The starting design was a 64-residue minibinder that laid its acidic second and third helices against a lysine- and arginine-rich face of its target, an Acinetobacter response regulator.

Target sequence: MIYIVEDSDLKVQKIESFLLTNNISSDQIMIFKSFQSGLKAILEYPPDLVILDMSIPTFDKNVDSREGRLRPLGGYDIMKKIAFKKIKTKVVILTQLEFFAEGIDIERISFDQLKKKCMESFPDIFLDCIYYSPSESSWYKSLLNYIHQ

Starting binder: QLLTQAELDARYGGLTLEELDEEDDLLDAVMEAAEARGRYTDADDDAFKQAQSYIQDVALRLQQ

Here is the predicted structure of the unmutated complex.
């Protein structure tokens, strides 16, 4: 079972197509589009792998509510909650962002610094941080290392 | 609803792992109820994120 936590429909389509092409059946894939819905699913029924965006909205959008604010480090916060609750799952971050910050006066950290921080903070959960570009396919090779098993 | 560091320490800093887990679950439940009633504000989001981040940081240090 693989969970995708990602709000971009185009990015979800590309990730899902990649998984299907690499022998992951559609019934092994679940898609969540917010921090709250993704986290609730992970805590209730932990998957083998989470493909996780770093920046995600707080809530799913629906006809009678707003999705809430974007959480720039929502993926990091999900991993922190997973670690705190001692949930057994593995996480790969797949993100378009090269720099990460939260708050007005917080110094920005680079992609490589974020990867190091995740490895140090979540050694039992975090597998990798992969840069996603919609115009390139280099992330396919990187992601291929993690989707089987 | 934002707390000072001293207020966070007083409210959460002396709690056990079980109590921290219960507080985090309570905050999840309150947040879910507020969203369901259409009453979740940006200020609520800041306050919940602050409190849960603090609780989870303390709990992770205690688990080491």
């Amino acid at each position: 079972m693989i969970y995708i936590v990602e709000d971009s429909d185009l990015k979800v389509q590309k990730i899902e197509s990649f998984l299907l092409t690499n022998n992951i059946s559609s019934d092994q894939i679940m898609i969540f589009k917010s921090f709250q819905s993704g986290l609730k699913a992970i805590l209730e029924y932990p998957p083998d792998l989470v493909i996780l965006d770093m920046s995600i909205p707080t809530f799913d959008k629906n006809v009678d509510s707003r999705e809430g604010r974007l959480r720039p480090l929502g993926g990091y916060d999900i991993m922190k909650k997973i670690a705190f609750k001692k949930i057994k799952t593995k996480v790969v971050i797949l993100t378009q962002l090269e720099f990460f910050a939260e708050g007005i006066d917080i110094e920005r950290i680079s992609f490589d610094q974020l990867k190091k921080k995740c490895m140090e903070s979540f050694p039992d959960i975090f597998l990798d941080c992969i840069y996603y570009s919609p115009s390139e396919s280099s992330w396919y090779k990187s992601l291929l290392n993690y989707i089987h098993q | 609803q934002l707390l000072t560091q001293a207020e966070l320490d007083a409210r959460y800093g002396g709690l056990t792992l079980e109590e921290l887990d219960e507080e985090d679950d309570l905050l999840d439940a309150v947040m879910e109820a507020a969203e369901a009633r259409g009453r979740y504000t940006d200020a609520d989001d800041d306050a919940f994120k602050q409190a849960q981040s603090y609780i989870q940081d303390v709990a992770l240090r205690l688990q080491q």

On binder helix 2, D21 and D25 formed salt bridges with target K85, D24 and D28 with target K81, and E32 with target K40. Helix 3 paired acids with target R69, R71 and K80 and covered target F84, while Y40 in the binder's connecting loop rested on target F59. All structures and binding outcomes here were computed, and none was measured.

## Candidate 1: D24E

D24E was expected to weaken the complex greatly. In helix 2, D24 had lain against target K81 and F84 and formed a salt bridge with the lysine. Glutamate kept the charge but gave no reliable pose, suggesting that the site had little room for an extra methylene.

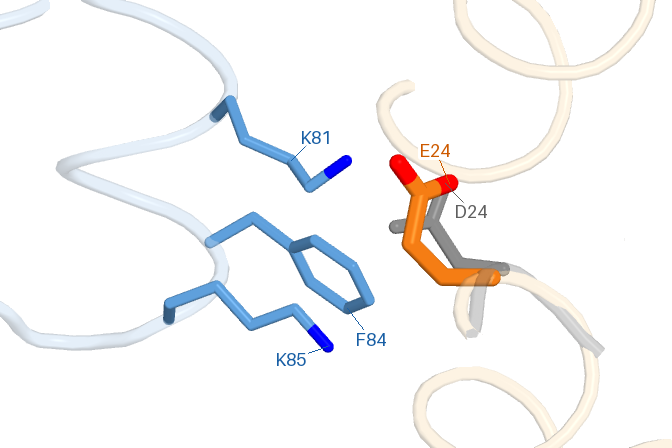
D24E overlaid on the earlier pose near target K81, F84 and K85, with the old side chain gray, the new one orange and target residues blue. Only one of the repeated predictions is pictured each time, with dashes for its possible hydrogen bonds; the text follows the consensus of the predictions, so the two can differ.

## Candidate 2: D42E/D45E/Q56N

With D42E/D45E/Q56N, the binder was predicted to hold the target less avidly. Both lengthened helix 3 acids lost their arginine salt bridges: E42 found no lasting partner, and E45 hydrogen-bonded to target T58 instead. The shorter N56 kept target F84 but lost K80 and K81. Conserving chemistry did not conserve contacts.

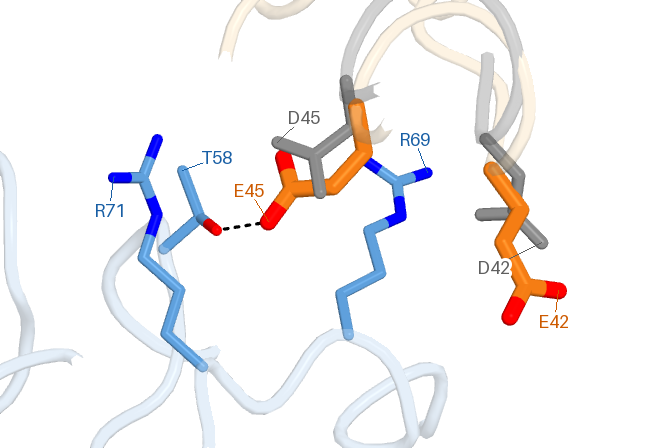
D45E and D42E with target T58, R69 and R71.

## Candidate 3: D21S/Q63M

Versus the current lead, still the starting design, D21S/Q63M was modelled to bind better and was carried forward. In helix 2, S21 replaced a salt bridge to target K85 with hydrogen bonds and also touched F84. Near the end of helix 3, M63 traded a hydrogen bond to the backbone of target F84 for packing against that residue, still touching K86. Flexible, nonpolar methionine suits an aromatic neighbour, though either substitution could explain the gain.

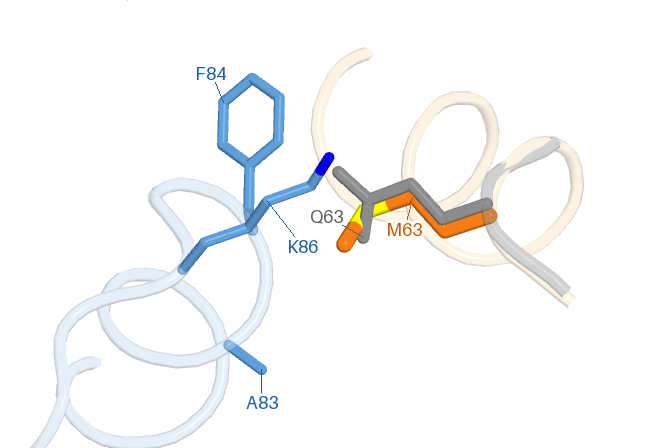
Q63M with target A83, F84 and K86.

## Candidate 4: E35R/D42L/A59I

The E35R/D42L/A59I substitutions sharply reduced predicted affinity, and the binder adopted a different pose. R35 lost target F59, L42 left target R69 for D64, and I59 only grazed target K81, whereas alanine had sat on F84. Removing two acids and adding an arginine probably suited this basic surface poorly.

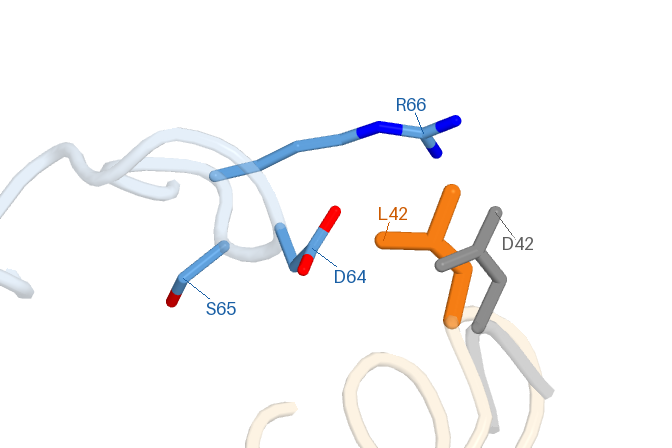
D42L near target D64, S65 and R66, with the old binder overlaid on the new pose.

## Candidate 5: M31D/D45E

M31D/D45E was expected to destabilize the complex severely, and no dependable pose emerged. Binder M31 in helix 2 had rested on target F59, where an aspartate would likely be costly to shield from water. Lengthening D45 may also have disturbed its pairing with target R69 and R71.

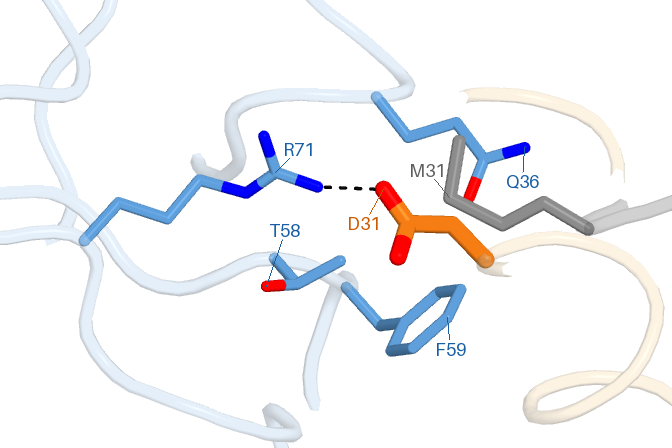
M31D with target Q36, T58, F59 and R71.

## Candidate 6: E32R/D57W/M63L

With E32R/D57W/M63L, predicted binding was far weaker, and the binder could not be placed with confidence. E32 and D57 had paired with target K40 and K80, salt bridges that neither arginine nor tryptophan can make. Any effect of branched L63 on packing against target F84 could not be separated from those losses.

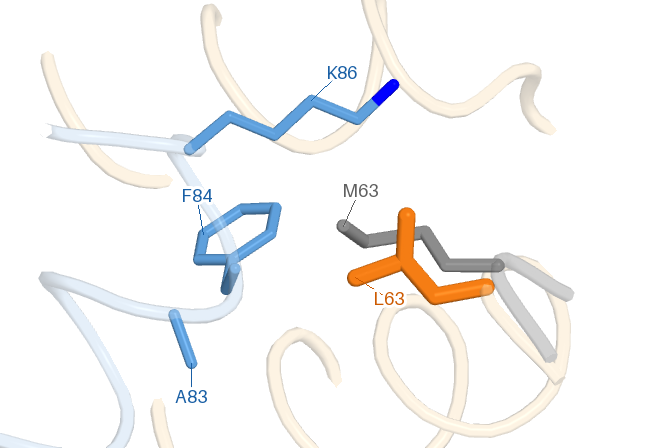
M63L with target A83, F84 and K86.

## Candidate 7: D28Y/D42A/M63Y

Against the current lead, D28Y/D42A/M63Y was computed to bind far worse. It removed acids that had paired with target K81 and R69 and put a rigid ring where methionine had met target F84 and K86. Without a trustworthy pose, lost charge pairing and crowding remained only possible causes.

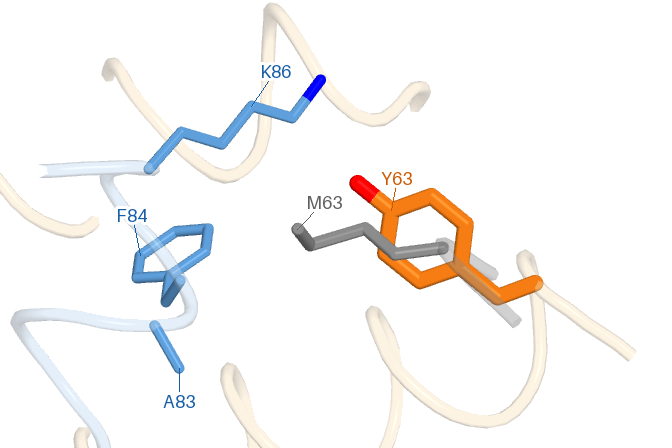
M63Y overlaid on the earlier pose near target A83, F84 and K86.

## Candidate 8: D45N

The D45N substitution enhanced predicted affinity and joined D21S/Q63M in the current lead. This helix 3 position gave up salt bridges to target R69 and R71, stayed against R69, and gained hydrogen bonds to target T58 and the L70 backbone. Binder M31 and E32 also picked up target Q36, although a few polar contacts elsewhere disappeared. An amide can donate hydrogen bonds where a carboxylate cannot, which may have mattered more here than charge.

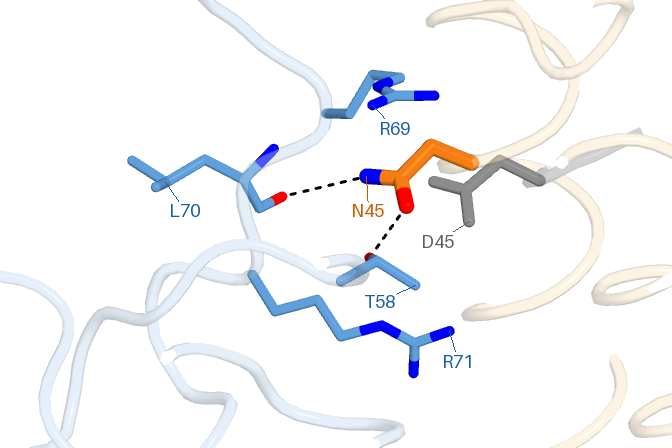
D45N with target T58, R69, L70 and R71.

## Candidate 9: Y40L

Y40L was expected to weaken the complex substantially. In the current lead, the loop tyrosine touched target T58, F59 and R69, with a backbone hydrogen bond to R69. Leucine retained only F59, so the broad ring apparently spanned this patch in a way a smaller aliphatic group could not.

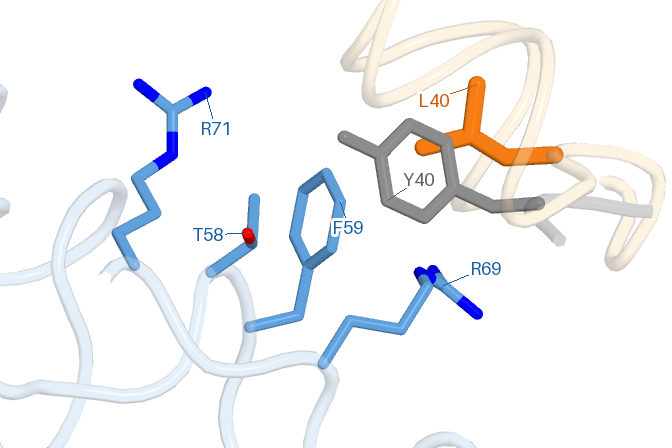
Y40L with target T58, F59, R69 and R71.

## Candidate 10: L26A/Y40L/D46A

With L26A/Y40L/D46A, the binder was predicted to bind much less avidly. The pose shifted, and L40 kept just a backbone hydrogen bond to target R69. Binder L26 and D46 had no consistent target contacts, making the lost tyrosine the likeliest cause, though the alanines could have acted indirectly.

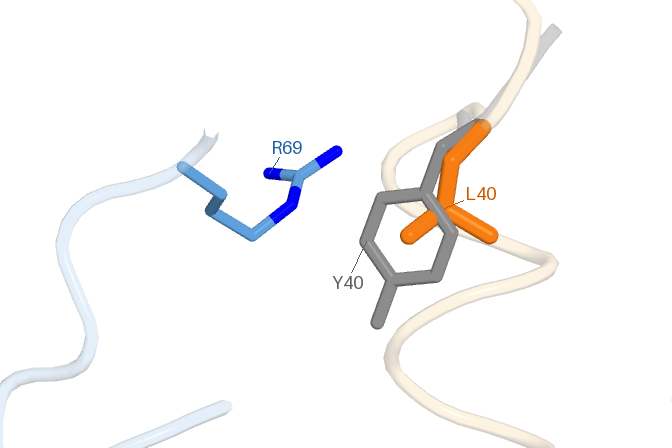
Y40L near target R69, with the old binder overlaid on the new pose.

## Candidate 11: E35Y/K49A

Compared with the current lead, E35Y/K49A was modelled to bind worse. In helix 2, Y35 kept target F59 and reached D60, S65 and R66 but gave up a salt bridge to R69. In helix 3, A49 lost the bridge to target E102. The added loop contacts seemingly did not repay those charge pairs.

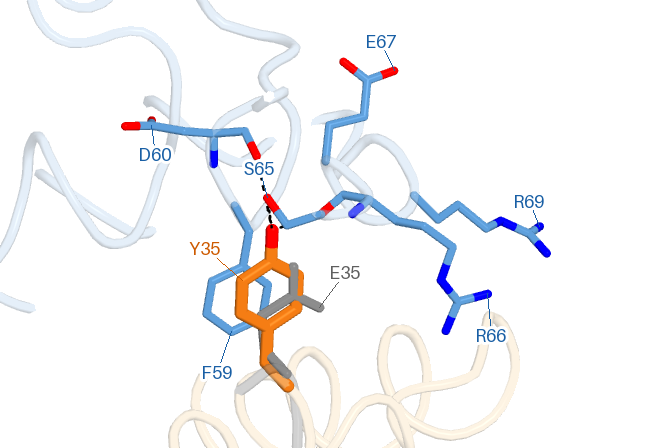
E35Y with target F59, D60, S65, R66, E67 and R69.

## Candidate 12: E35Y/Q56E

The E35Y/Q56E substitutions lowered predicted affinity. E56 in helix 3 gained a salt bridge to target K81, but Y35 again lacked the one to target R69, and binder L60 slipped off target F84. One more complementary charge was not enough to improve this combination.

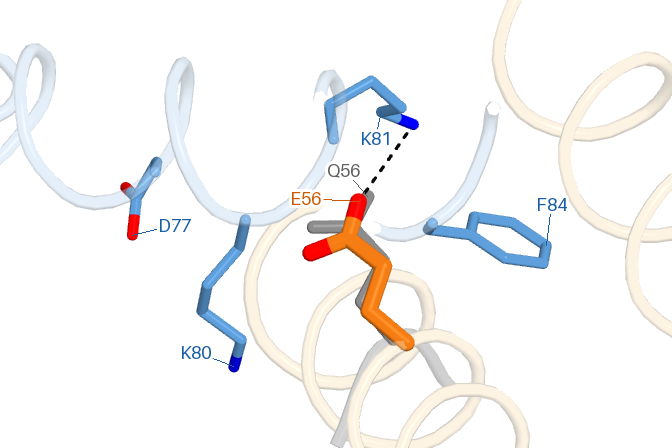
Q56E with target D77, K80, K81 and F84.

## Candidate 13: E32R

E32R was expected to leave the complex far weaker. The helix 2 arginine still hydrogen-bonded to target Q36 and touched K40, but the K40 salt bridge and F59 contact were gone. Placing a positive charge beside a lysine plausibly turned attraction into repulsion.

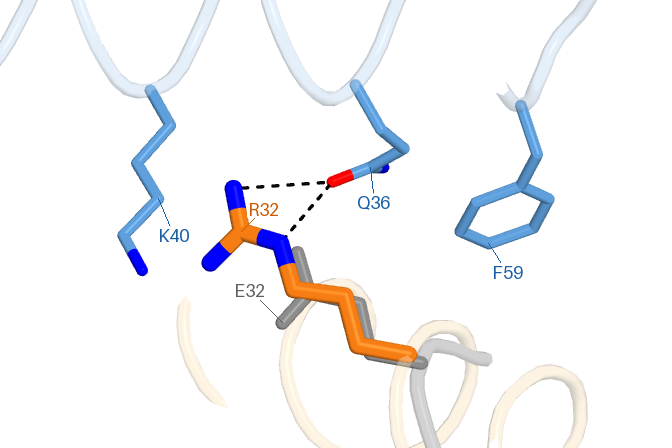
E32R with target Q36, K40 and F59.

## Candidate 14: S21D/Q52N

With S21D/Q52N, computed binding fell steeply, leaving no credible pose. S21 had touched target F84 and hydrogen-bonded to K85, while Q52 in helix 3 only brushed target R71 and K81. Since the starting binder had accommodated D21, the contacts did not explain so large a drop.

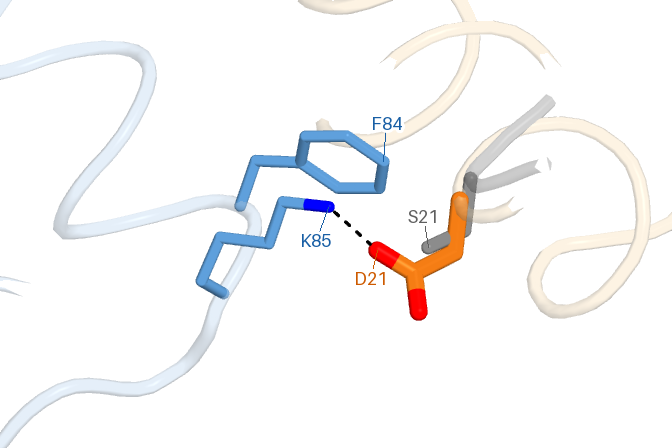
S21D with target F84 and K85.

## Candidate 15: N45E/L60E

Versus the current lead, N45E/L60E was predicted to bind far worse. E45 kept the hydrogen bond to target T58 and formed a salt bridge with R71. In helix 3, however, E60 lost all of leucine's packing against target K80, A83 and F84. That patch probably needed a nonpolar partner, although L60E was not tested alone.

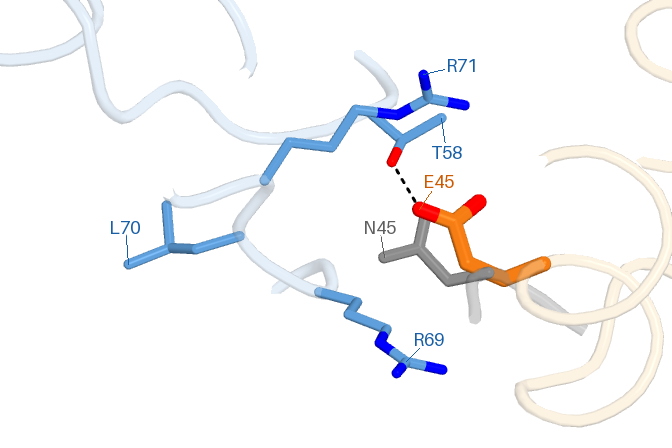
N45E with target T58, R69, L70 and R71.

## Candidate 16: S21W/E35L

The S21W/E35L substitutions greatly reduced predicted affinity and yielded no reliable pose. Tryptophan may have been too bulky for serine's place beside target F84 and K85, and leucine could not reproduce the salt bridge from binder E35 to target R69.

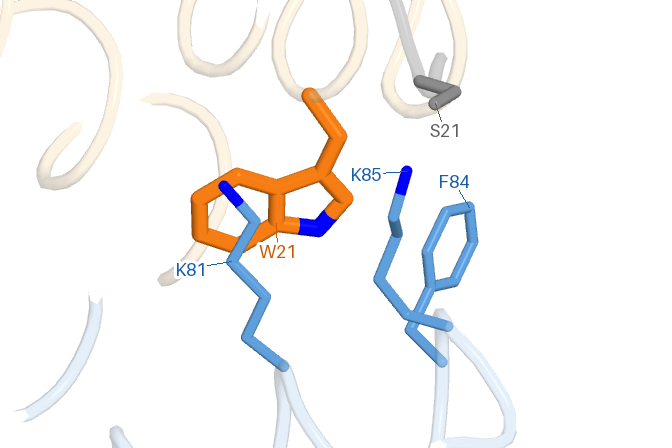
S21W with target K81, F84 and K85.

## Candidate 17: E35I/N45M

E35I/N45M was expected to weaken the complex. Both new side chains settled against target F59, at the expense of the salt bridge to target R69 and the hydrogen bonds to T58 and L70. Nonpolar packing appeared to be a poor exchange for those polar contacts.

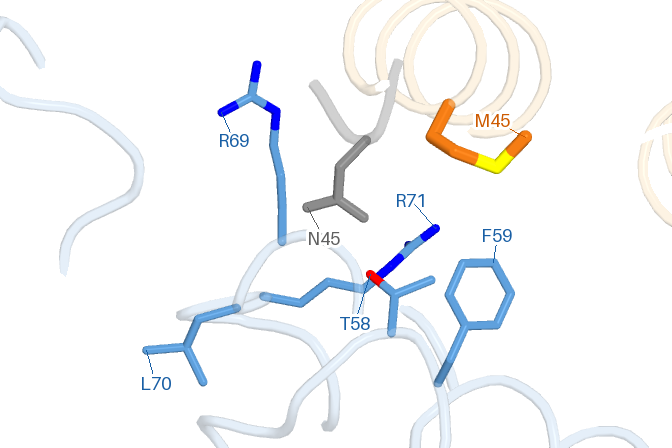
N45M with target T58, F59, R69, L70 and R71.

## Candidate 18: E35Y

With E35Y alone, the binder was predicted to bind less avidly. Tyrosine stayed on target F59 and hydrogen-bonded to N62 and the D60 backbone. Its position lost the salt bridge to target R69, however, and binder E32 lost its bridge to target K40, which may have outweighed the new bonds.

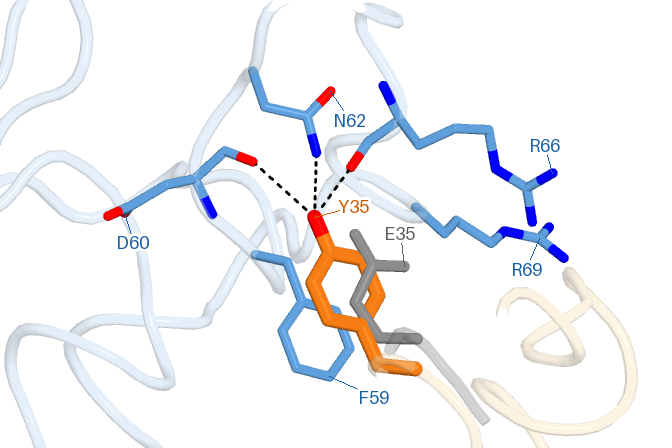
E35Y with target F59, D60, N62, R66 and R69.

## Candidate 19: D25N/E35Y/A59G

Against the current lead, D25N/E35Y/A59G was computed to bind better and was kept. N25 in helix 2 exchanged a salt bridge to target K85 for a hydrogen bond, Y35 engaged target F59 and the D60 backbone, and G59 in helix 3 scarcely reached target F84. Meanwhile, binder L20 met F84 and binder D24 paired with K85. Because E35Y alone had been unfavorable, one or both companions presumably made the difference, perhaps by letting the helices settle differently around target F84.

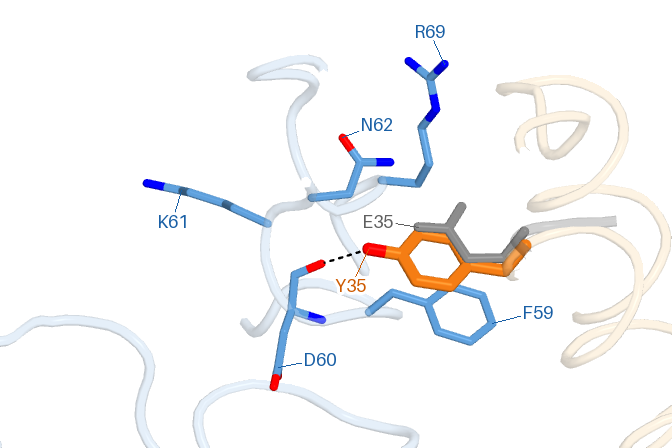
E35Y with target F59, D60, K61, N62 and R69.

## The resulting design and what the target favors

Candidate 19 was the best overall, carrying D21S/D25N/E35Y/D45N/A59G/Q63M. Its interface was modelled with confidence, and it was predicted to bind far better than the start.

Final binder: QLLTQAELDARYGGLTLEELSEEDNLLDAVMEAAYARGRYTDADNDAFKQAQSYIQDVGLRLMQ

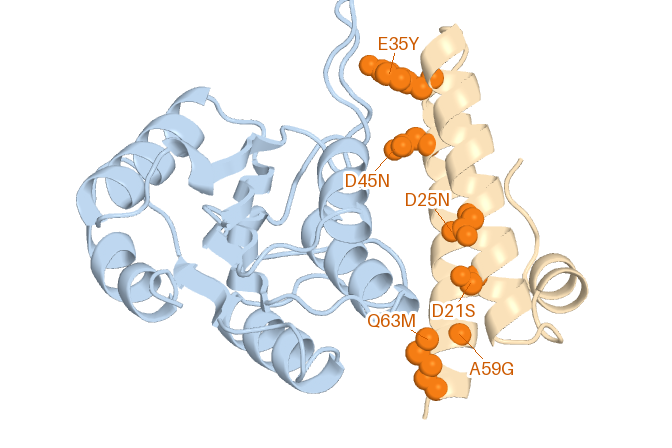
The final complex, with the target pale blue, the binder pale orange and side chains that differ from the start as orange spheres.

The predictions favored a binder that covered two aromatic residues on the target and met the surrounding lysines with acids. Target F84 was enclosed by nonpolar binder L20, I55, L60 and M63, together with Q56. Target F59 was covered by binder M31, Y35 and Y40, with tyrosine strongly preferred over leucine at 40 and favored at 35 only alongside D25N/A59G. Binder D24, D28 and D57 supplied the acids for target K80, K81 and K85, and binder K49 paired with target E102.

Compact, neutral hydrogen-bonding side chains were favored at binder position 45 and, in combination with other changes, at 21 and 25, so not every salt bridge was worth keeping. The clearest things to avoid were a longer acid at 24, a positive charge at 32 and loss of the ring at 40. Combined substitutions also argued, less directly, against acids at 31 or 60, bulk at 21 and replacing the aspartate at 42.